A minibinder against a STAS/SEC14 domain-containing protein from Hyphomicrobiales

Target sequence: MFHDTEQWPYIVTLAKGPSTIEDVRAFFDSWNAWLDEGKPFIAIRRFVDEAALVHPDGAPREIKQWFQQNAERIRNQVMAMISIVPESVYEEASRMDAEKLFRVPAGTFSNVDAALHWLEDRVVRPNQLAFDRVAIRAKLET

Starting binder sequence: SISDEDLDYIFDVVESLAEKHGLSPAVVNLFFFNLLSGLFIVVSGNDEEAKEFVRDFAENFDQ

The predicted pose of the binder on its target:
């Protein structure tokens, strides 16, 4: 799992292959560091393969505890949540309305271009944000 | 706050949906993560509100 903050407020996460419990804890450490900055950000998560979506044993309880400890900061600082999933699971994954579950603009997409078009229309343009689409696309395709 | 019993209930609901609709393990985990977000960020309620939220999700999903 790889995180890139160079294009803040756009934070890119690239997940490939199965994760360990240590990868899950490193995810919490990264998010806690971003939340400690106290600045709003947009989370863009790309899951390169289906294995990247599978949680290791014990992860559900640690994720619950992490949300419980950080809900207020997440609510106040996360501007949008984007999940880019493999085509093979997109139809299933898109059956859930992510926006109802994050309380901010949120969506599930099968490809990077669709996600970035949506992000520009729903978040970038309305909030008059700077957006280096080429740079962000390159990070999502690394 | 959300109890360990409510976490187990959420997991059971998601697994039941997965069996009923043939959801892959990858999608199950994505749903579980997003439901936890909804419970702590959107609802911010007690155990009864959490159970209602999860029940409503499952009912709407079956539609």
């Amino acid at each position: 799992m790889f995180h890139d903050t160079e294009q803040w407020p756009y934070i890119v996460t690239l997940a490939k292959g199965p994760s360990t419990i240590e990868d899950v804890r490193a995810f919490f450490d990264s998010w806690n560091a971003w939340l400690d900055e106290g600045k709003p950000f947009i989370a863009i998560r790309r899951f390169v393969d289906e294995a990247a979506l599978v949680h290791p044993d014990g992860a559900p309880r640690e994720i619950k505890q992490w949300f419980q400890q950080n809900a207020e900061r997440i609510r106040n600082q996360v501007m949008a949540m984007i999940s880019i999933v493999p085509e093979s699971v997109y139809e299933e994954a898109s059956r859930m309305d992510a926006e109802k579950l994050f309380r901010v603009p949120a969506g599930t997409f099968s490809n990077v271009d669709a996600a970035l078009h949506w992000l520009e229309d729903r978040v970038v343009r309305p909030n008059q944000l700077a957006f280096d689409r080429v740079a962000i696309r390159a990070k999502l395709e690394t | 706050s959300i109890s360990d019993e409510d976490l187990d209930y959420i997991f059971d609901v998601v697994e039941s949906l997965a069996e009923k609709h043939g959801l892959s393990p990858a999608v199950v985990n994505l749903f579980f993560f997003n439901l936890l977000s909804g419970l702590f960020i959107v609802v911010s309620g007690n155990d009864e509100e959490a159970k209602e939220f999860v029940r409503d999700f499952a009912e709407n999903f079956d539609q």

The binder had 63 residues in three helices, and its second helix supplied most of the contacts. That helix lay across a largely nonpolar target surface that included L53, I63, F67, M96, L101 and F102. On one side, target R61 and K64 paired with acidic residues of the binder's first helix. On the other, target E92 met the loop leading into the second helix, and target R95, M96 and L101 met phenylalanines of the third.

Every structure and effect described here was predicted, and none rests on a binding measurement. Each mutant was compared with the parent sequence, meaning the best design up to that point. Substitution positions always refer to the binder.

1. The first mutant changed F to I at position 40, in the second helix, where the phenylalanine rested against target K64, F67 and Q68. It was far superior by the score and became the parent sequence. The isoleucine kept the same three partners, while new hydrogen bonds appeared from binder I2 to target Q68 and from binder N29 to target H55. A more compact hydrophobic group may have let the binder settle better against this target helix.

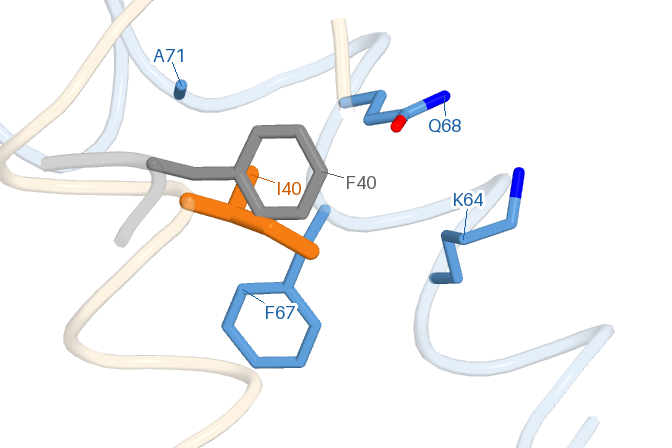
F to I at position 40 beside target K64, F67, Q68 and A71, with the old side chain gray, the new one orange and target residues blue. Each close-up shows one of several predicted models, with close polar atoms joined by dashes; the text counts only contacts that most of the models share.

2. Next came G to A at position 38, a second-helix glycine that only grazed target L101 and F102. The predicted effect was neutral, and the parent sequence stayed. The added methyl group did pack against both residues, and alanine generally suits a helix, but neither feature brought a detectable gain.

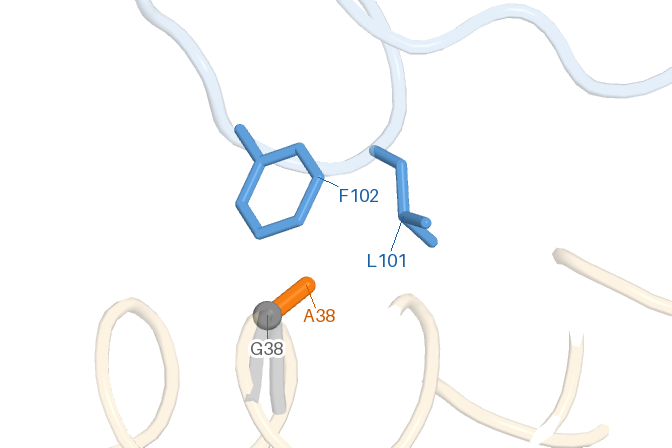
G to A at position 38, with target L101 and F102.

3. The substitution L to A at position 23 shortened a loop residue that lay against target E92. This mutant was predicted to bind far worse and was dropped. No reliable placement on the target emerged, so its contacts could not be read. The leucine's bulk may have been needed to cover the target or to support the binder's own loop.

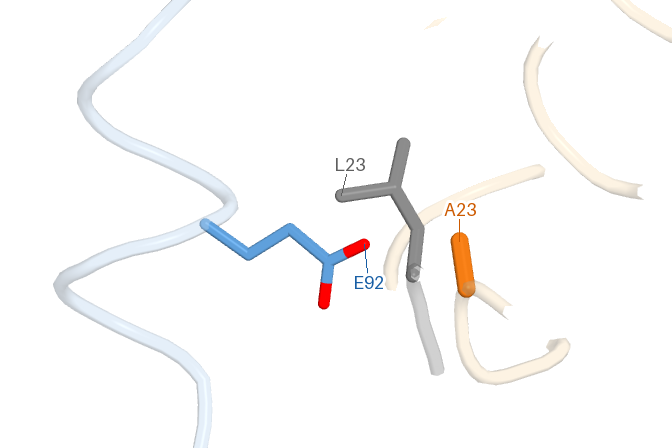
L to A at position 23, with target E92.

4. In the second helix, N to Q at position 34 lengthened an amide that sat against target M96 and F102. The substitution was computed to be unfavorable and was not kept. Glutamine reached the same two residues, but binder I41 lost its contact with target F102. The extra methylene may have been hard to fit in this mostly nonpolar spot.

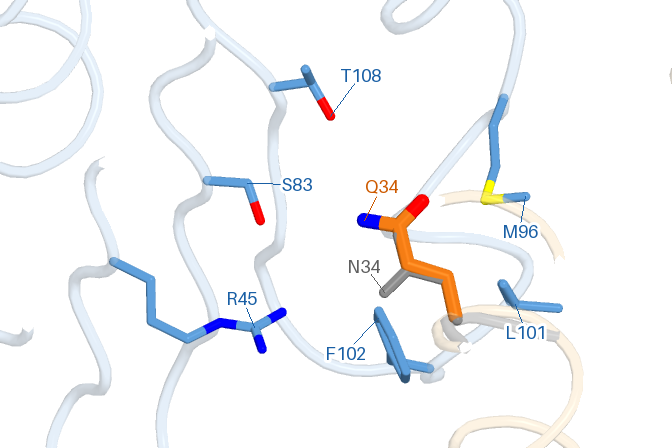
N to Q at position 34, among target residues including M96, L101 and F102.

5. The change of F to W at position 61 enlarged a third-helix ring that leaned on target R95. The predicted effect was strongly negative, so phenylalanine remained. Tryptophan touched target M96 as well as R95, yet hydrogen bonds from binder S24 to target E92 and from binder N29 to target H55 disappeared. The larger ring probably gained its contact by displacing other parts of the interface.

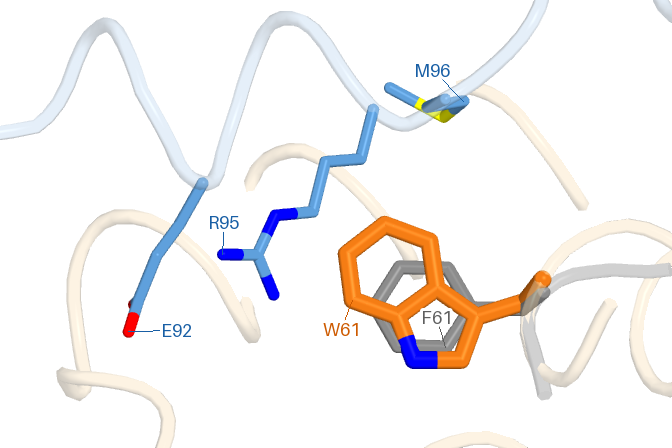
F to W at position 61, with target E92, R95 and M96.

6. This mutant combined S to A at position 1 with F to K at position 57. The terminal serine had only brushed target Q68, whereas the third-helix phenylalanine packed against target M96 and L101. The pair was far inferior by the score and was discarded. Alanine stayed as peripheral as serine, and lysine kept L101 but lost M96. A charge on this hydrophobic patch was the likelier cause, although this mutant could not separate the two substitutions.

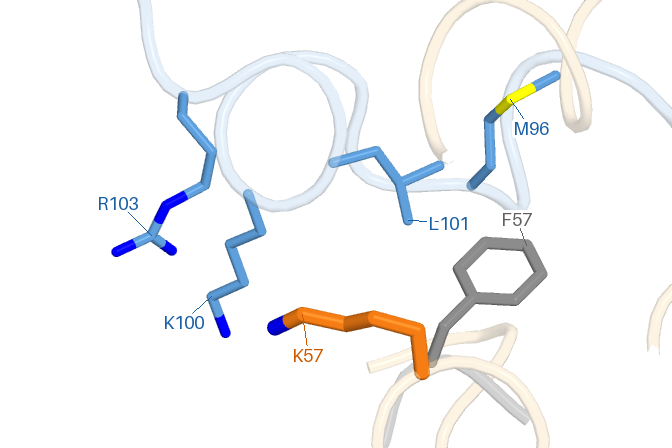
F to K at position 57, with target M96, K100, L101 and R103.

7. Here L to F at position 23 was paired with G to A at position 38. The leucine had contacted target E92, and the glycine had lightly touched target L101 and F102. The mutant was predicted to bind better, and both substitutions entered the parent sequence. The new ring spanned target E92 and R95, the alanine packed against L101 and F102, and binder F61 gained a backbone hydrogen bond to R95. Since the alanine alone had been neutral, the phenylalanine probably supplied the gain, perhaps by covering the aliphatic portions of the two charged side chains.

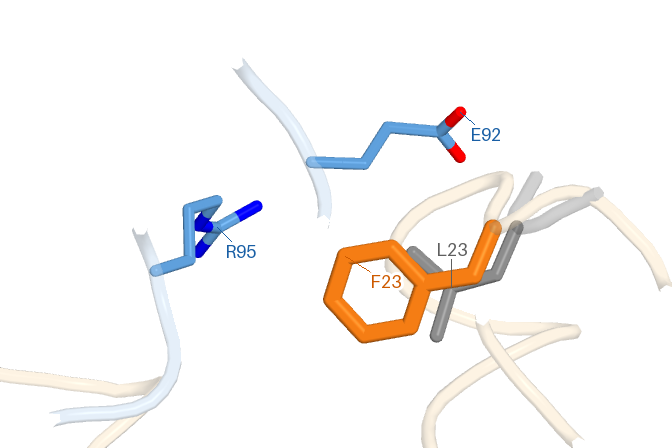
L to F at position 23, with target E92 and R95.

8. The next pair was D to H at position 4 and L to R at position 35. The first-helix aspartate formed salt bridges with target R61 and K64, while the second-helix leucine scarcely reached target L101. Together they were predicted to be very harmful, and neither was retained. The model gave no dependable binding arrangement. Losing the acid opposite two basic residues could explain this, but so could a charge disturbing the binder's packing at position 35.

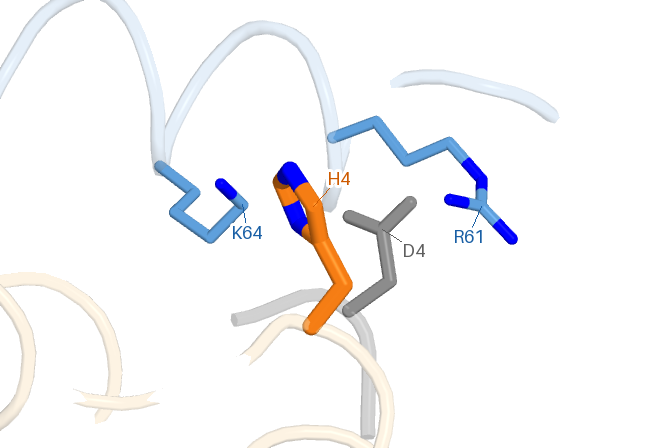
D to H at position 4 beside target R61 and K64, with the mutant laid onto the parent sequence's pose.

9. In the first helix, H to Y at position 21 replaced a histidine that both packed against and hydrogen-bonded to target R95. The score hardly moved, and histidine was kept. Tyrosine preserved the packing without that hydrogen bond, and the bond from the binder F61 backbone to R95 also went. Neither bond seemed essential with a ring still lying against the arginine.

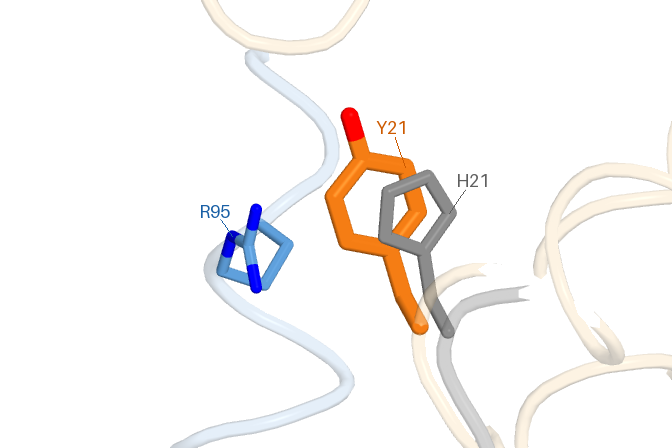
H to Y at position 21, with target R95.

10. Two phenylalanines changed together, F to Q at position 23 and F to Y at position 31. The former had covered target E92 and R95, and the latter, in the second helix, target A93 and M96. The combination was computed to be highly unfavorable and was set aside. Glutamine touched only E92. Tyrosine kept M96, left A93 and hydrogen-bonded to the backbone of E92, while binder S24 lost both its bonds to that glutamate. Added polarity may have upset this corner, though the blame could not be assigned to either substitution.

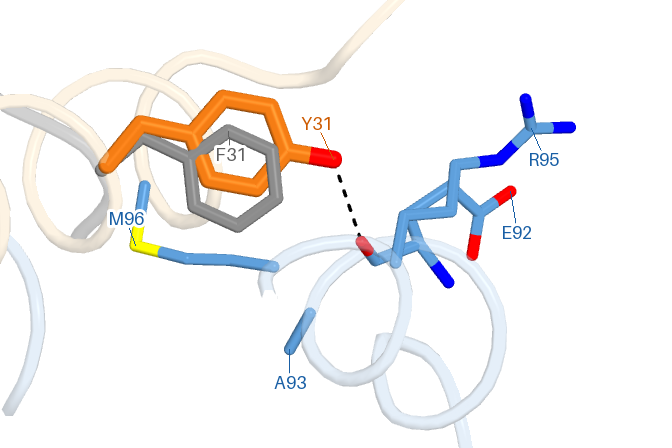
F to Y at position 31, with target E92, A93, R95 and M96.

11. Near the end of the second helix, V to M at position 42 altered a residue packed against target F102 and R103. The mutant was inferior by the score, leaving the parent sequence unchanged. Methionine found no additional partner, and binder F61 lost its contact with target M96 and its hydrogen bond to target R95. The longer, more flexible chain may have shifted the binder slightly.

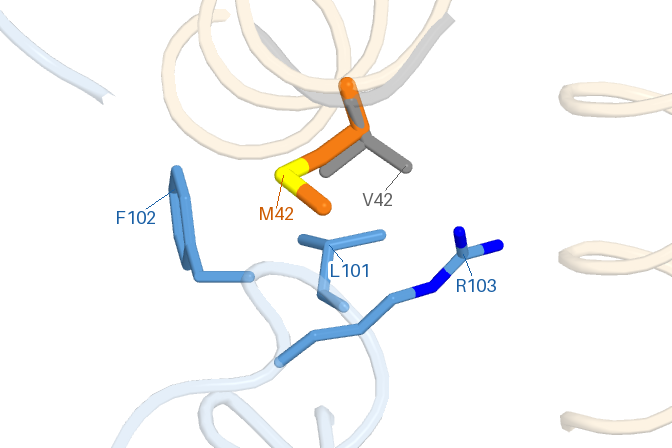
V to M at position 42, with target L101, F102 and R103.

12. The substitution L to F at position 30 affected a second-helix leucine whose only target partner was L53. Its predicted effect was positive, and it was carried into the parent sequence. The ring retained L53 and reached target F47, S83, V85 and T108 on the strands, as well as A93 and M96. It appeared to fill a largely hydrophobic pocket that leucine had left mostly empty.

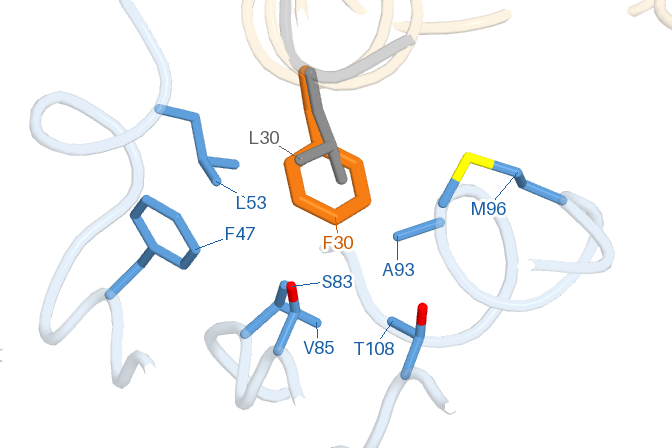
L to F at position 30, surrounded by target F47, L53, S83, V85, A93, M96 and T108.

13. Next door, N to D at position 29 put a charge on a residue lying against target V54. This was predicted to be harmless but no improvement, and it was not adopted. Aspartate kept V54 and hydrogen-bonded to the backbone of target H55, while binder F33 and L36 rearranged their contacts. Either small polar side chain seemed adequate beside this target loop.

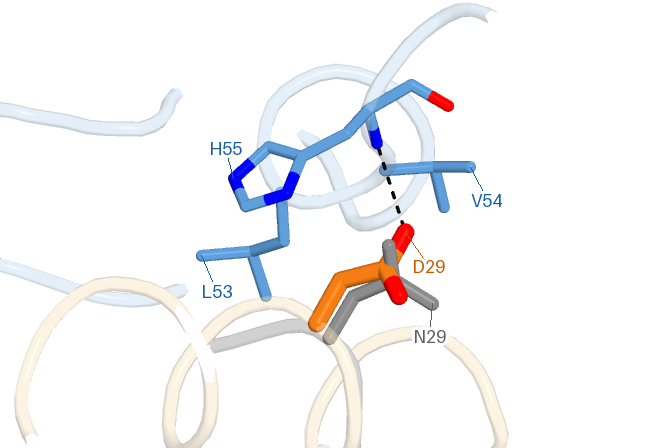
N to D at position 29, with target L53, V54 and H55.

14. In the third helix, F to L at position 53 removed a ring that contacted target L101. The mutant was predicted to bind about as well as the parent sequence, which therefore stood. Leucine made the same contact, suggesting that a hydrophobic side chain sufficed here without being aromatic.

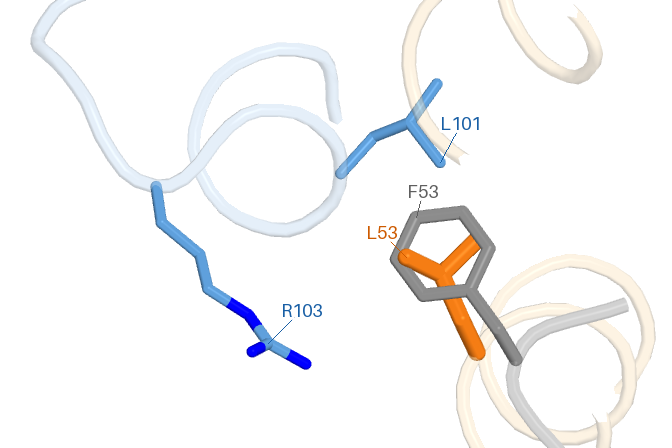
F to L at binder position 53, with target L101 and R103.

15. One turn along, F to I at position 57 replaced the ring lying on target M96 and L101. The substitution was computed to be very unfavorable and was rejected. Isoleucine still touched both, but binder F30 and N34 lost contact with M96. Taken with the lysine-containing mutant, this suggested that the ring's size and flat shape helped organize the packing around the methionine, and that hydrophobicity alone was insufficient.

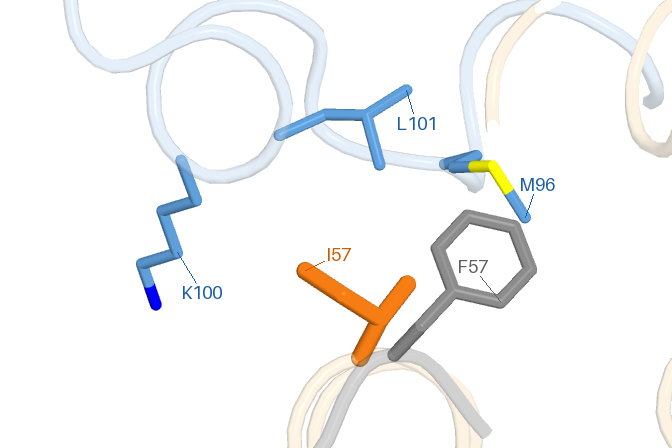
F to I at position 57, with target M96, K100 and L101.

16. Back in the loop, F to W at position 23 enlarged the ring spanning target E92 and R95. The result was level with the parent sequence by the score, so phenylalanine stayed. Tryptophan touched only E92, and binder S24 lost its hydrogen bonds to that residue. Given the results with alanine and leucine, bulk at this position may have mattered more than any particular contact.

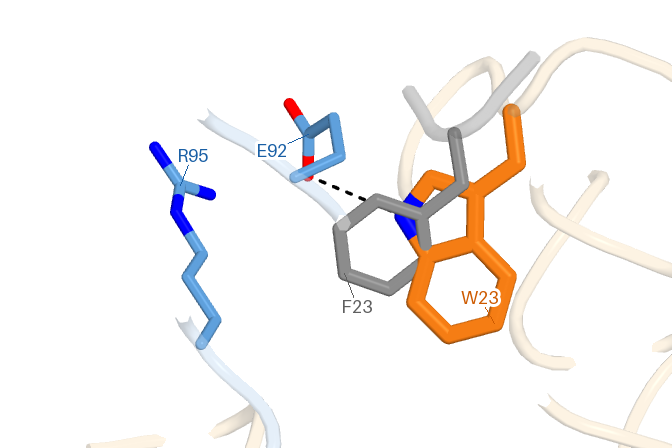
F to W at position 23, with target E92 and R95.

17. The substitution S to R at position 24 changed a loop serine that hydrogen-bonded to target E92 through both backbone and side chain. No appreciable effect was predicted, and it was not taken forward. Arginine kept the backbone bond, formed salt bridges with target E50 and E92, hydrogen-bonded to the target S88 backbone and packed against target V89. The cost of desolvating and ordering a long charged chain may have offset these additions.

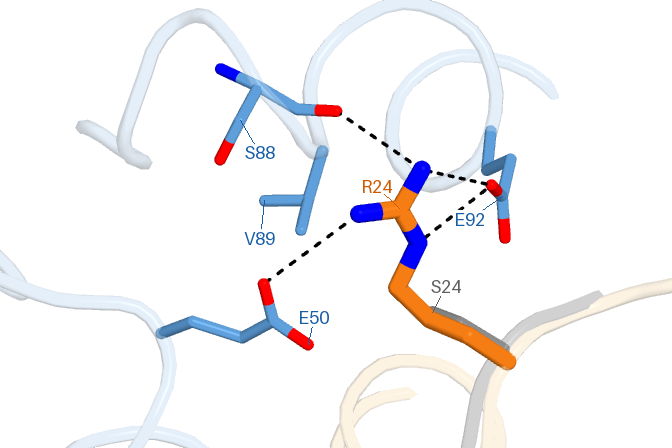
S to R at position 24, with target E50, S88, V89 and E92.

18. In the second helix, A to M at position 26 was combined with F to V at position 31. The alanine had touched target L53, and the phenylalanine target A93 and M96. This mutant was predicted to bind worse and was not kept. Methionine extended to target E50 and V54 alongside L53, but valine made only marginal contact with M96. Loss of the ring plausibly outweighed the added packing, although neither substitution was tested alone.

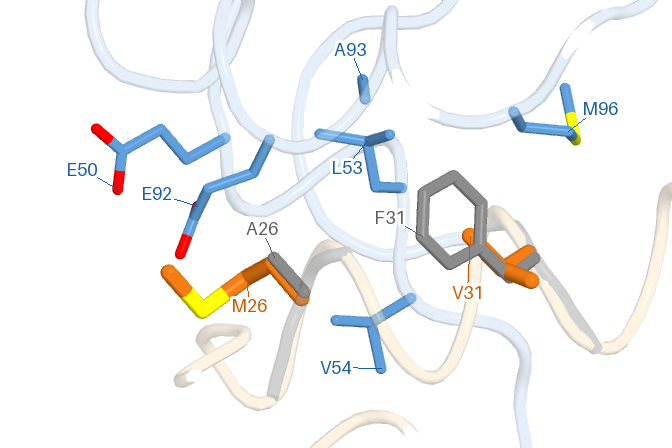
A to M at position 26 and F to V at position 31, with target E50, L53, V54, E92, A93 and M96.

The best design overall was mutant 12, which carried F23, F30, A38 and I40 as its four changes from the start. It was far superior to the starting binder by the score, and its interface was modelled with confidence.

Final binder sequence: SISDEDLDYIFDVVESLAEKHGFSPAVVNFFFFNLLSALIIVVSGNDEEAKEFVRDFAENFDQ

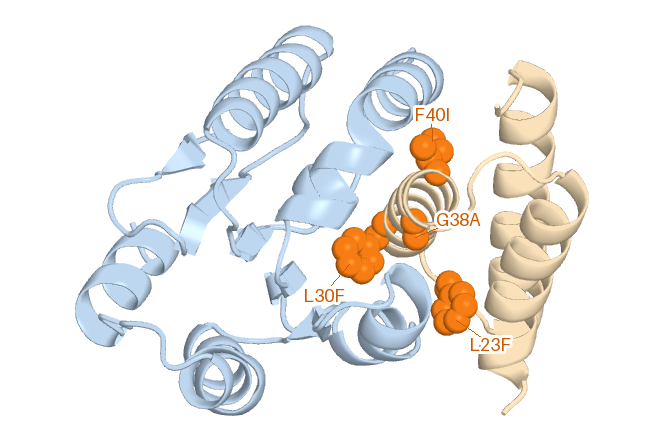
The whole final complex, with the target pale blue, the binder pale orange and the side chains that differ from the start as orange spheres.

For this target, the predictions favored a hydrophobic second helix with side chains matched to the available space. Binder position 30 did best with phenylalanine, reaching the pocket by target F47, V85 and M96, whereas position 40 preferred isoleucine to phenylalanine against target K64, F67 and Q68. Position 23 favored a large aromatic group beside target E92, and phenylalanine was preferred at positions 57 and 61, around target R95, M96 and L101. Binder F31 on target A93 and M96, and binder D4 opposite target R61 and K64, also seemed worth keeping, although both were changed only in double mutants.

The predictions tolerated the alternatives tried at binder positions 21, 24, 29, 38 and 53, where even new salt bridges or hydrogen bonds gave no advantage. They disfavored alanine at 23, loss of the ring at 57, and the larger glutamine at 34, methionine at 42 and tryptophan at 61. Added bulk was favored where it appeared to fill vacant space without unsettling the packing around target M96 and F102.